# Nanobody substitutions against a BrnT family toxin

Target, a BrnT family toxin from Phyllobacterium: MSKFEWDEEKAKRNLRKHGVAFEILDQFEFDTAIEWIDDRYDYGEERIIATAFAGNKLYRLVYTMRGFAPRAISLREANRKEVDEYVRAKKQNMD

Starting nanobody, numbered sequentially along the chain: QVQLVESGGGLVQPGRSLRLSCAASGYTSIFVYMAWYRQAPGKQRELVASINIGGKANYADSVKGRFTISRDNGKNTVYLQMNSLKPEDTAVYYCNVPLRSYWGQGTQVTVSS

Predicted structure:
């Protein structure tokens, strides 16, 4: 059960830019997600990048945790490189 | 399949300390966040503490200054040091990787005079 929070204006921008509604996060398969910290910049908060399926497509989610409450920042379909990274990481987790 | 095993609970008098451990198995990578929750009879499960991969911790107000979460990334293990225990801390304590559906059986902590 997902209790994601988000800024509605960011959700609208994400939908226009990526064609993906944040509501799809109800289907996001966190149990099989690959995650890492997004440390490319000092965002003033930690941002987490997660790659996982929602339905039959692989997505890239950027989110942050505020205590228990996850907050979505961006969501889009994974590109070829990210699909490859997911596959490699899954092989490592199965060894 | 990931399994979470909590240990270290017990029956203690108020003011005493306990150290809980939780080991994750079936996963060789490191989780970005790990957390402790607790659930007292008749109450909703609540977040007690969380810790990220870099060691930054967050705490519920009711336990700040008394509880310390820590982790050993090499073992995918998270700990909860519980000092100055109160009867209100009585609960089953669970570790969890936030947003994941994996739950163990938990470990009972009972604080009673």
């Amino acid at each position: 059960m997902s209790k994601f929070e988000w800024d509605e204006e960011k959700a609208k921008r994400n939908l226009r830019k990526h064609g993906v509604a944040f509501e799809i996060l109800d289907q996001f398969e966190f149990d099989t997600a690959i995650e890492w910290i997004d440390d490319r910049y000092d965002y003033g908060e930690e941002r987490i990048i997660a790659t996982a399926f929602a339905g039959n497509k692989l997505y890239r989610l950027v989110y942050t945790m505020r205590g228990f409450a996850p907050r979505a920042i961006s969501l889009r379909e994974a590109n070829r490189k990210e699909v490859d990274e997911y596959v490699r990481a899954k092989k490592q987790n199965m060894d | 399949q990931v399994q979470l095993v909590e240990s270290g609970g017990g029956l203690v008098q108020p003011g005493r300390s306990l150290r809980l451990s939780c080991a994750a198995s079936g996963y060789t990578s490191i989780f970005v966040y790990m957390a402790w929750y607790r659930q007292a009879p008749g109450k909703q499960r609540e977040l007690v503490a969380s810790i990220n991969i870099g060691g930054k911790a967050n705490y519920a107000d009711s336990v700040k200054g008394r509880f310390t979460i820590s982790r050993d990334n090499g073992k995918n293990t998270v700990y909860l040091q519980m000092n100055s225990l109160k009867p209100e801390d009585t609960a089953v304590y669970y570790c969890n990787v936030p947003l994941r559906s994996y739950w163990g059986q938990g470990t009972q902590v009972t604080v009673s005079s």

All structures and binding effects described here were computed rather than measured.

## Y33N/S50G

Of the starting design and the Y33N/S50G variant, neither was predicted to be the better binder. In CDR1, Y33 had hydrogen-bonded to target E46 and rested against I48 and M65, whereas asparagine only grazed E46 and I48. Glycine in CDR2 gave up a marginal contact with target G67. These losses carried no evident cost, and the starting design remained the current lead.

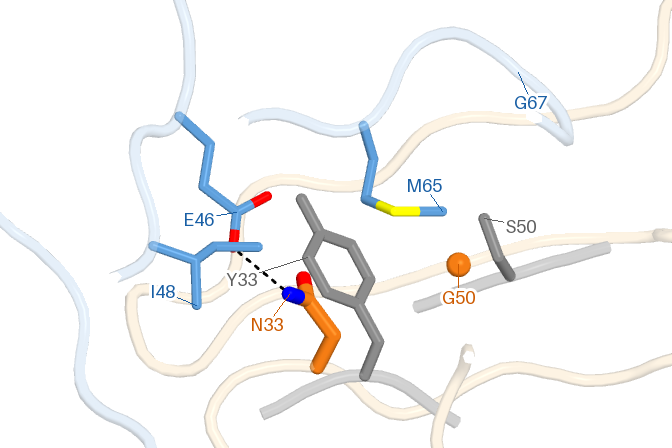
Y33N/S50G near target E46, I48, M65 and G67, with old side chains gray, new ones orange and target residues blue. The close-ups each come from a single predicted structure, whose polar contacts are dashed; the text follows the consensus of the predictions, so the two can differ.

## T28S/Y33K

The T28S/Y33K variant was predicted to bind less strongly than the current lead. In CDR1, T28 had hydrogen-bonded to the backbone of target Q92. A lysine charge at 33 may have suited the nonpolar target I48 and M65 poorly, but the variant could not be placed reliably, so the cause remained uncertain.

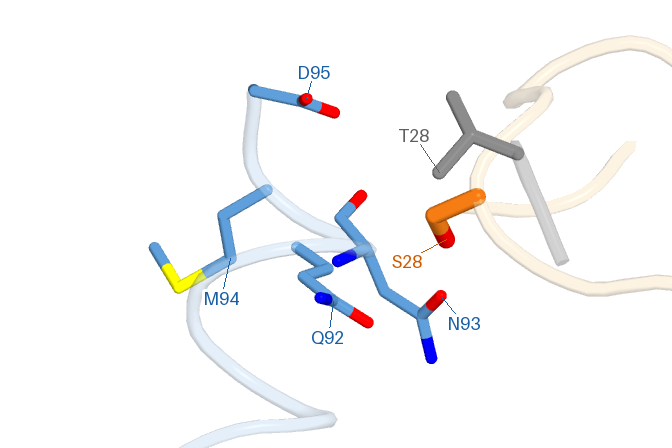
T28S laid onto the earlier design's pose, near target Q92, N93 and M94.

## Y27A/N52S

For Y27A/N52S, the forecast was better binding. The CDR1 tyrosine had only brushed target A33 and N93, while alanine formed a main-chain hydrogen bond with M94. In CDR2, serine preserved the hydrogen bond to target E46. The backbone of binder V32 also bonded to target E35. Smaller side chains may have let the loops settle better, and both substitutions entered the current lead.

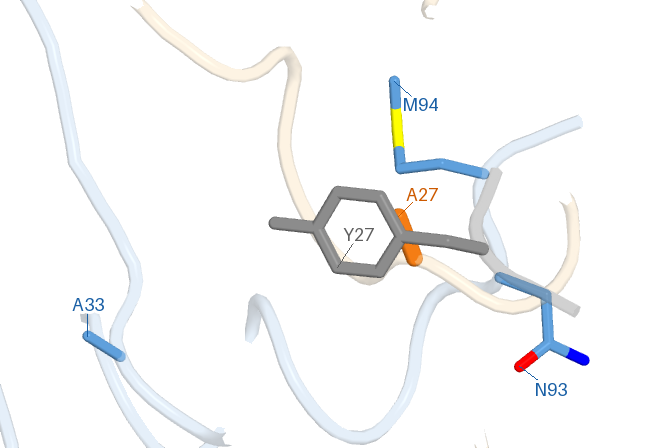
Y27A beside target A33, N93 and M94.

## I30N/L99R

Predicted affinity for the I30N/L99R variant stayed about the same. Asparagine in CDR1 lost the isoleucine's contact with target M94. In CDR3, arginine occupied the leucine's site among target F4, F30, Y63 and P70 and added a hydrogen bond to Y63, its long aliphatic stem apparently standing in for leucine. Neighboring binder R100 lost its salt bridge with target E35. Neither substitution was kept.

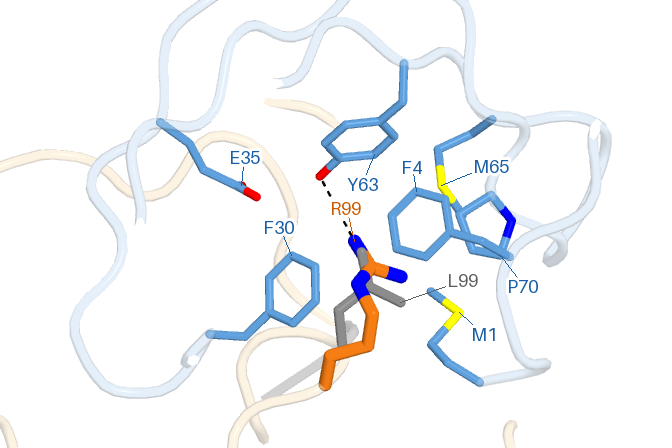
L99R among target F4, F30, Y63 and P70.

## T28A/S52R

T28A/S52R was likely a wash for predicted binding. In the current lead, T28 lay against target A89 and K90 and hydrogen-bonded to K90; alanine touched A89 and N93 without that bond. Arginine at 52 replaced the hydrogen bond to target E46 with a salt bridge. Complementary charge brought no net gain in this pairing, and the lead stood.

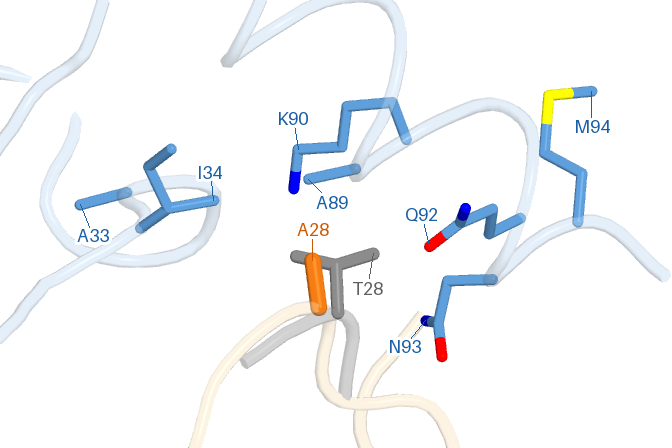
T28A near target A89, K90 and N93.

## Y33L/P98M

Between the current lead and the Y33L/P98M variant, the predictions preferred the variant. Leucine retained the contacts with target I48 and M65 and also reached Y63. In CDR3, proline had scarcely met target M65, whereas methionine lay against both M65 and F68. Binder R100 lost its salt bridge to target E35 but bonded to the A33 backbone. Together, the flexible nonpolar side chains probably covered this hydrophobic patch more fully, and both were carried forward.

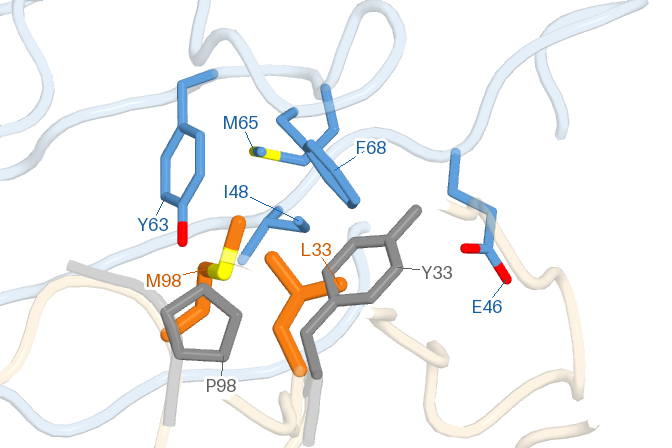
Y33L/P98M against target I48, Y63, M65 and F68.

## S50Y/S52N

In the models, the S50Y/S52N variant seemed to bind less strongly than the current lead. Tyrosine kept the serine's contact with target F68, reached M65 and hydrogen-bonded to the G67 backbone. Asparagine still bonded to target E46. However, binder N58 lost its hold on target G67 and F68, so the larger ring may have displaced a useful neighbor. The variant was dropped.

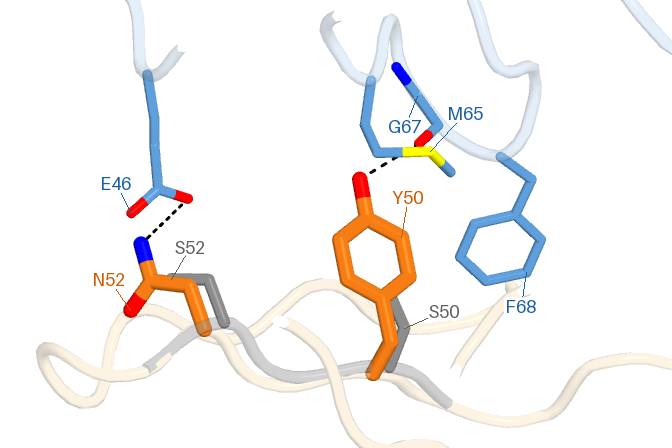
S50Y/S52N near target E46, M65, G67 and F68.

## T28N/L99K

The prediction for T28N/L99K was much weaker binding. Asparagine lost the hydrogen bond that T28 now made to target N93. Lysine left the site formed by target F4, F30, Y63 and P70, and only skimmed F30 and D31. Emptying that site was a plausible cause, although charge alone could not explain it, since arginine had been accommodated there.

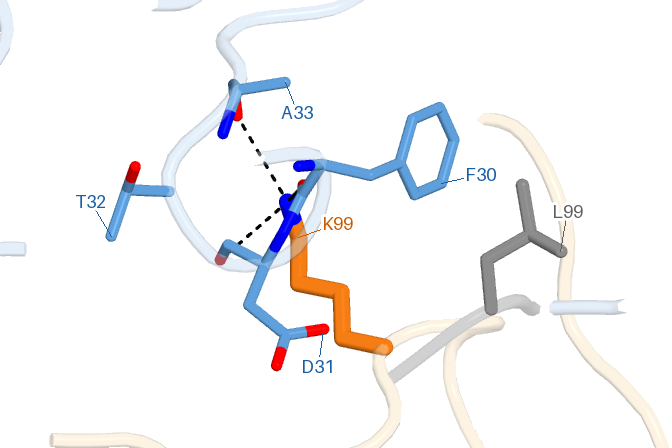
L99K near target F30 and D31, with the old binder laid onto the new pose.

## S52F/L99S

Predicted affinity for the S52F/L99S variant fell sharply, and no dependable binding arrangement emerged. Phenylalanine could not supply the side-chain hydrogen bond to target E46, and serine was presumably too small and polar to fill the leucine's aromatic surroundings. Either change could have been responsible.

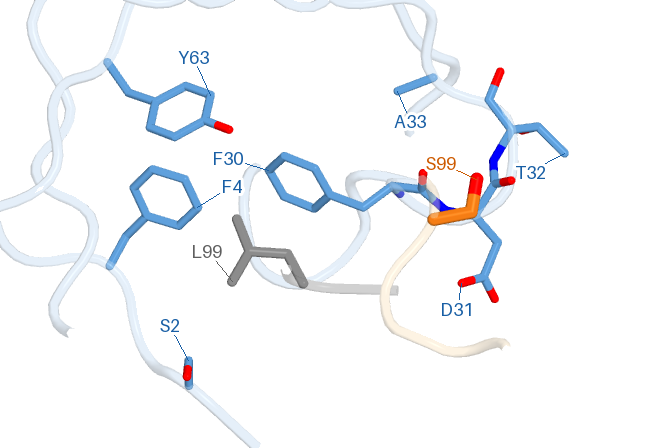
L99S laid onto the earlier design's pose, near target F4, F30 and Y63.

## I53W/L99I

I53W/L99I was likely a major setback for predicted binding. In CDR2, I53 had rested on target I37, where tryptophan may have been too bulky. Isoleucine at 99 preserved hydrophobicity but branched closer to the backbone than leucine, possibly spoiling the fit. With the variant's placement uncertain, neither explanation could be checked.

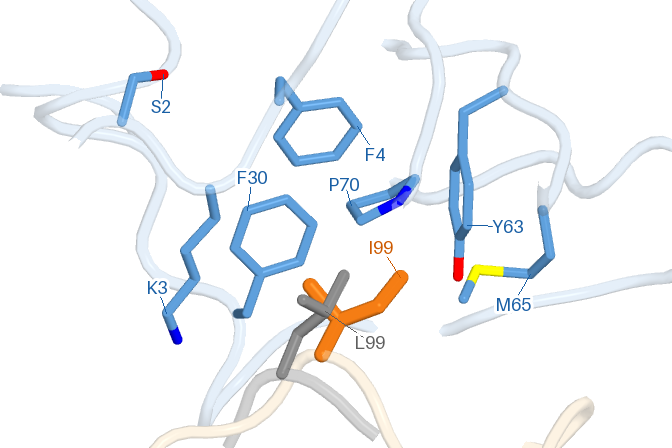
L99I near target F4, F30, Y63 and P70.

## L33W/S50T

Of the current lead and the L33W/S50T variant, the lead was the better predicted binder. Tryptophan contacted target I48 and M65 but missed Y63, which leucine had reached. Threonine touched target F68 just as serine had. The rigid indole may have fitted less well, though the small contact changes did not settle the matter.

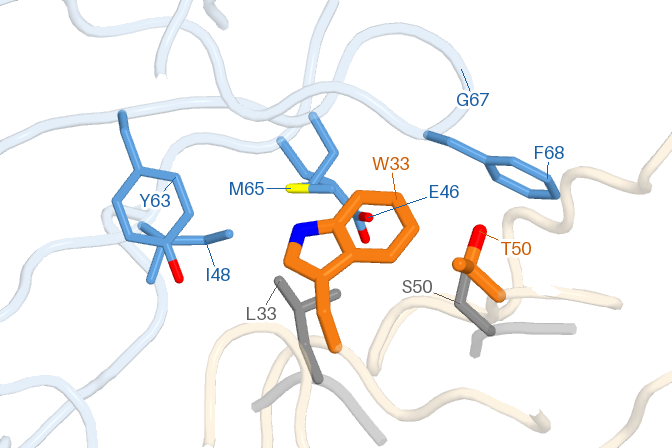
L33W/S50T near target I48, Y63, M65 and F68.

## N58D/L99F

The N58D/L99F variant was expected to bind more strongly than the current lead. Aspartate in CDR2 maintained the contacts with target G67 and F68. Phenylalanine kept target F30, Y63 and P70, lost F4 and gained K3 and M65, suggesting that a broad ring suited this aromatic site. Binder S29 also formed a main-chain hydrogen bond with target E35. The pair became part of the lead, with their separate contributions unresolved.

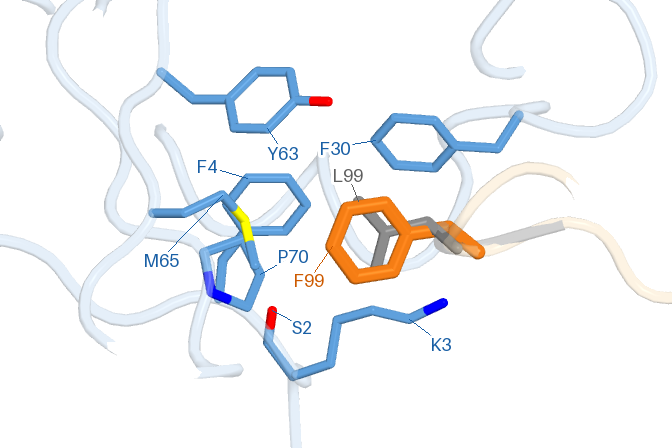
L99F among target K3, F30, Y63, M65 and P70.

## S52K/F99L

For S52K/F99L, the outlook was much worse predicted binding. Lysine touched target E46 without the serine's hydrogen bond or a salt bridge. Leucine relinquished target K3 and M65, and the main-chain bonds from binder Q1 to target N93 and from binder S29 to target E35 disappeared. Because leucine had served in earlier leads, the lysine probably shared responsibility.

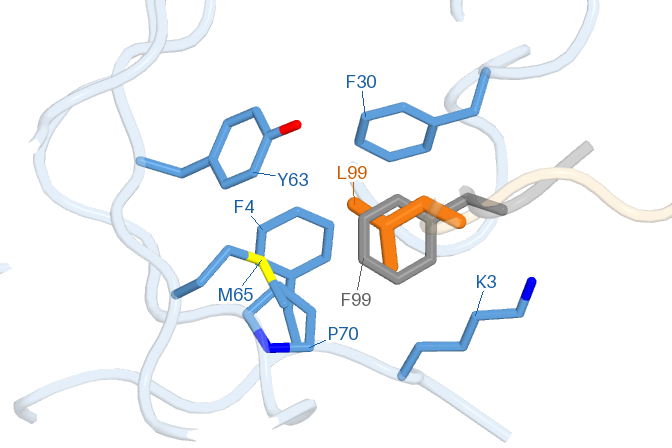
F99L near target K3, F30, Y63, M65 and P70.

## L33G/Y102R

Computed affinity for the L33G/Y102R variant dropped steeply. Glycine bonded to target E35 through its backbone but had no side chain to cover I48 and M65. In CDR3, arginine lost the tyrosine's contact with target D31, despite their opposite charges. The binder shifted position, and its new polar contacts apparently failed to replace the lost packing.

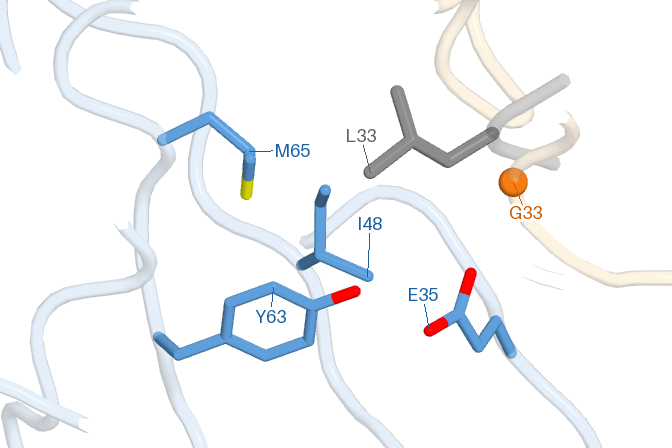
L33G near target E35, I48 and M65.

## S29L/I30N

S29L/I30N was likely a setback, according to the predictions. In CDR1, S29 had paired with the backbone of target E35 and I30 had leaned on N93; neither replacement held a steady contact. Binder V32 also lost target E35 and W36. New CDR2 backbone bonds to target E46 seemingly did not offset the loosened CDR1.

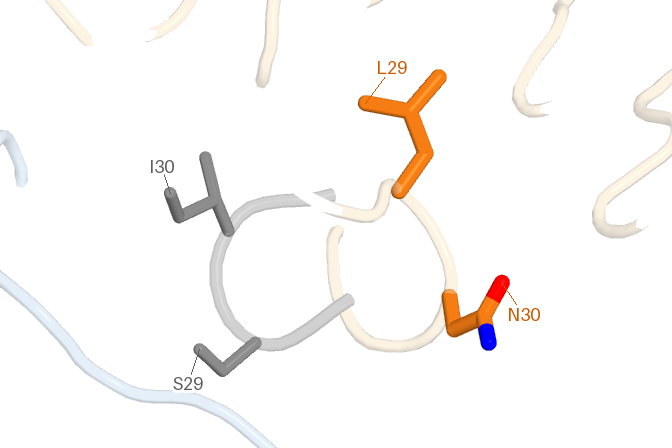
S29L/I30N with the old binder laid onto the new pose and no target residue close enough to be drawn.

## G26T/Y59F

Neither the current lead nor the G26T/Y59F variant emerged as the better predicted binder. Threonine in CDR1 lost a faint contact with target N93, and phenylalanine in CDR2 grazed target F68 as tyrosine had. Both positions appeared peripheral. Some contacts elsewhere lapsed, including the bond from binder S29 to target E35, without evident penalty. The lead was unchanged.

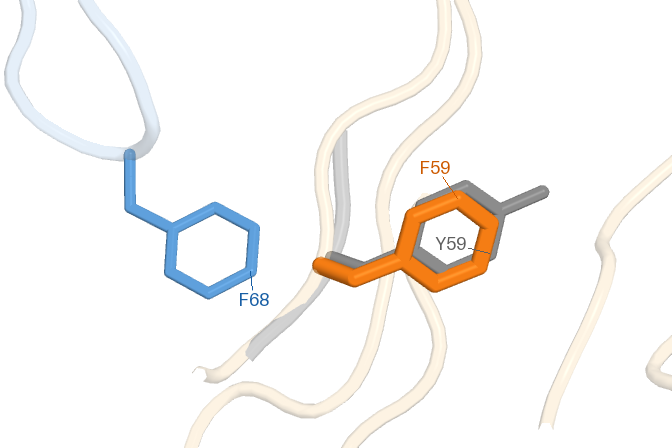
Y59F beside target F68.

## The final design

The best design combined Y27A/N52S, Y33L/P98M and N58D/L99F. It was predicted to bind far better than the starting nanobody, with a confidently modelled interface.

Final sequence: QVQLVESGGGLVQPGRSLRLSCAASGATSIFVLMAWYRQAPGKQRELVASISIGGKADYADSVKGRFTISRDNGKNTVYLQMNSLKPEDTAVYYCNVMFRSYWGQGTQVTVSS

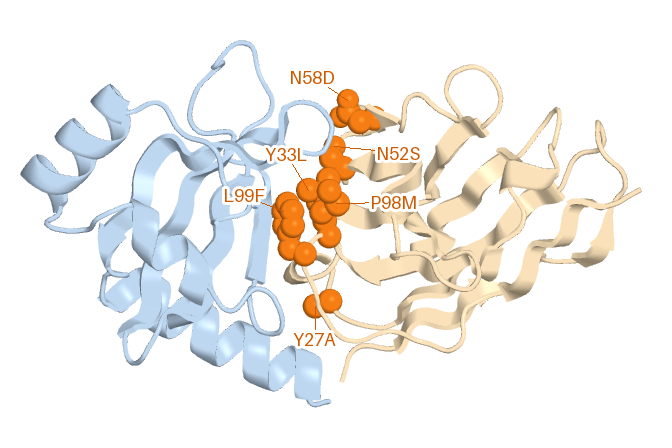
The final complex, with the target pale blue, the binder pale orange and side chains that differ from the start as orange spheres.

## What the target wants from a binder

The predictions favored a nonpolar core: phenylalanine at binder position 99 against target F30, Y63, M65 and P70, leucine at 33 against target I48 and M65, and methionine at 98 against target F68. Binder V32 and I53 covered target I37, while binder L47, S50 and D58 surrounded target F68.

Around this core, they favored a small hydrogen-bonding residue at 52 for target E46, alanine at 27, and a CDR1 backbone able to reach target E35 and N93. Binder R100, S101 and Y102 engaged the region around target D31.

The predictions disfavored variants with lysine, serine or isoleucine at 99; glycine, lysine or tryptophan at 33; phenylalanine or lysine at 52; and large rings at 50 or 53. Every substitution was tested with a partner, so these preferences remain inferences from pairs.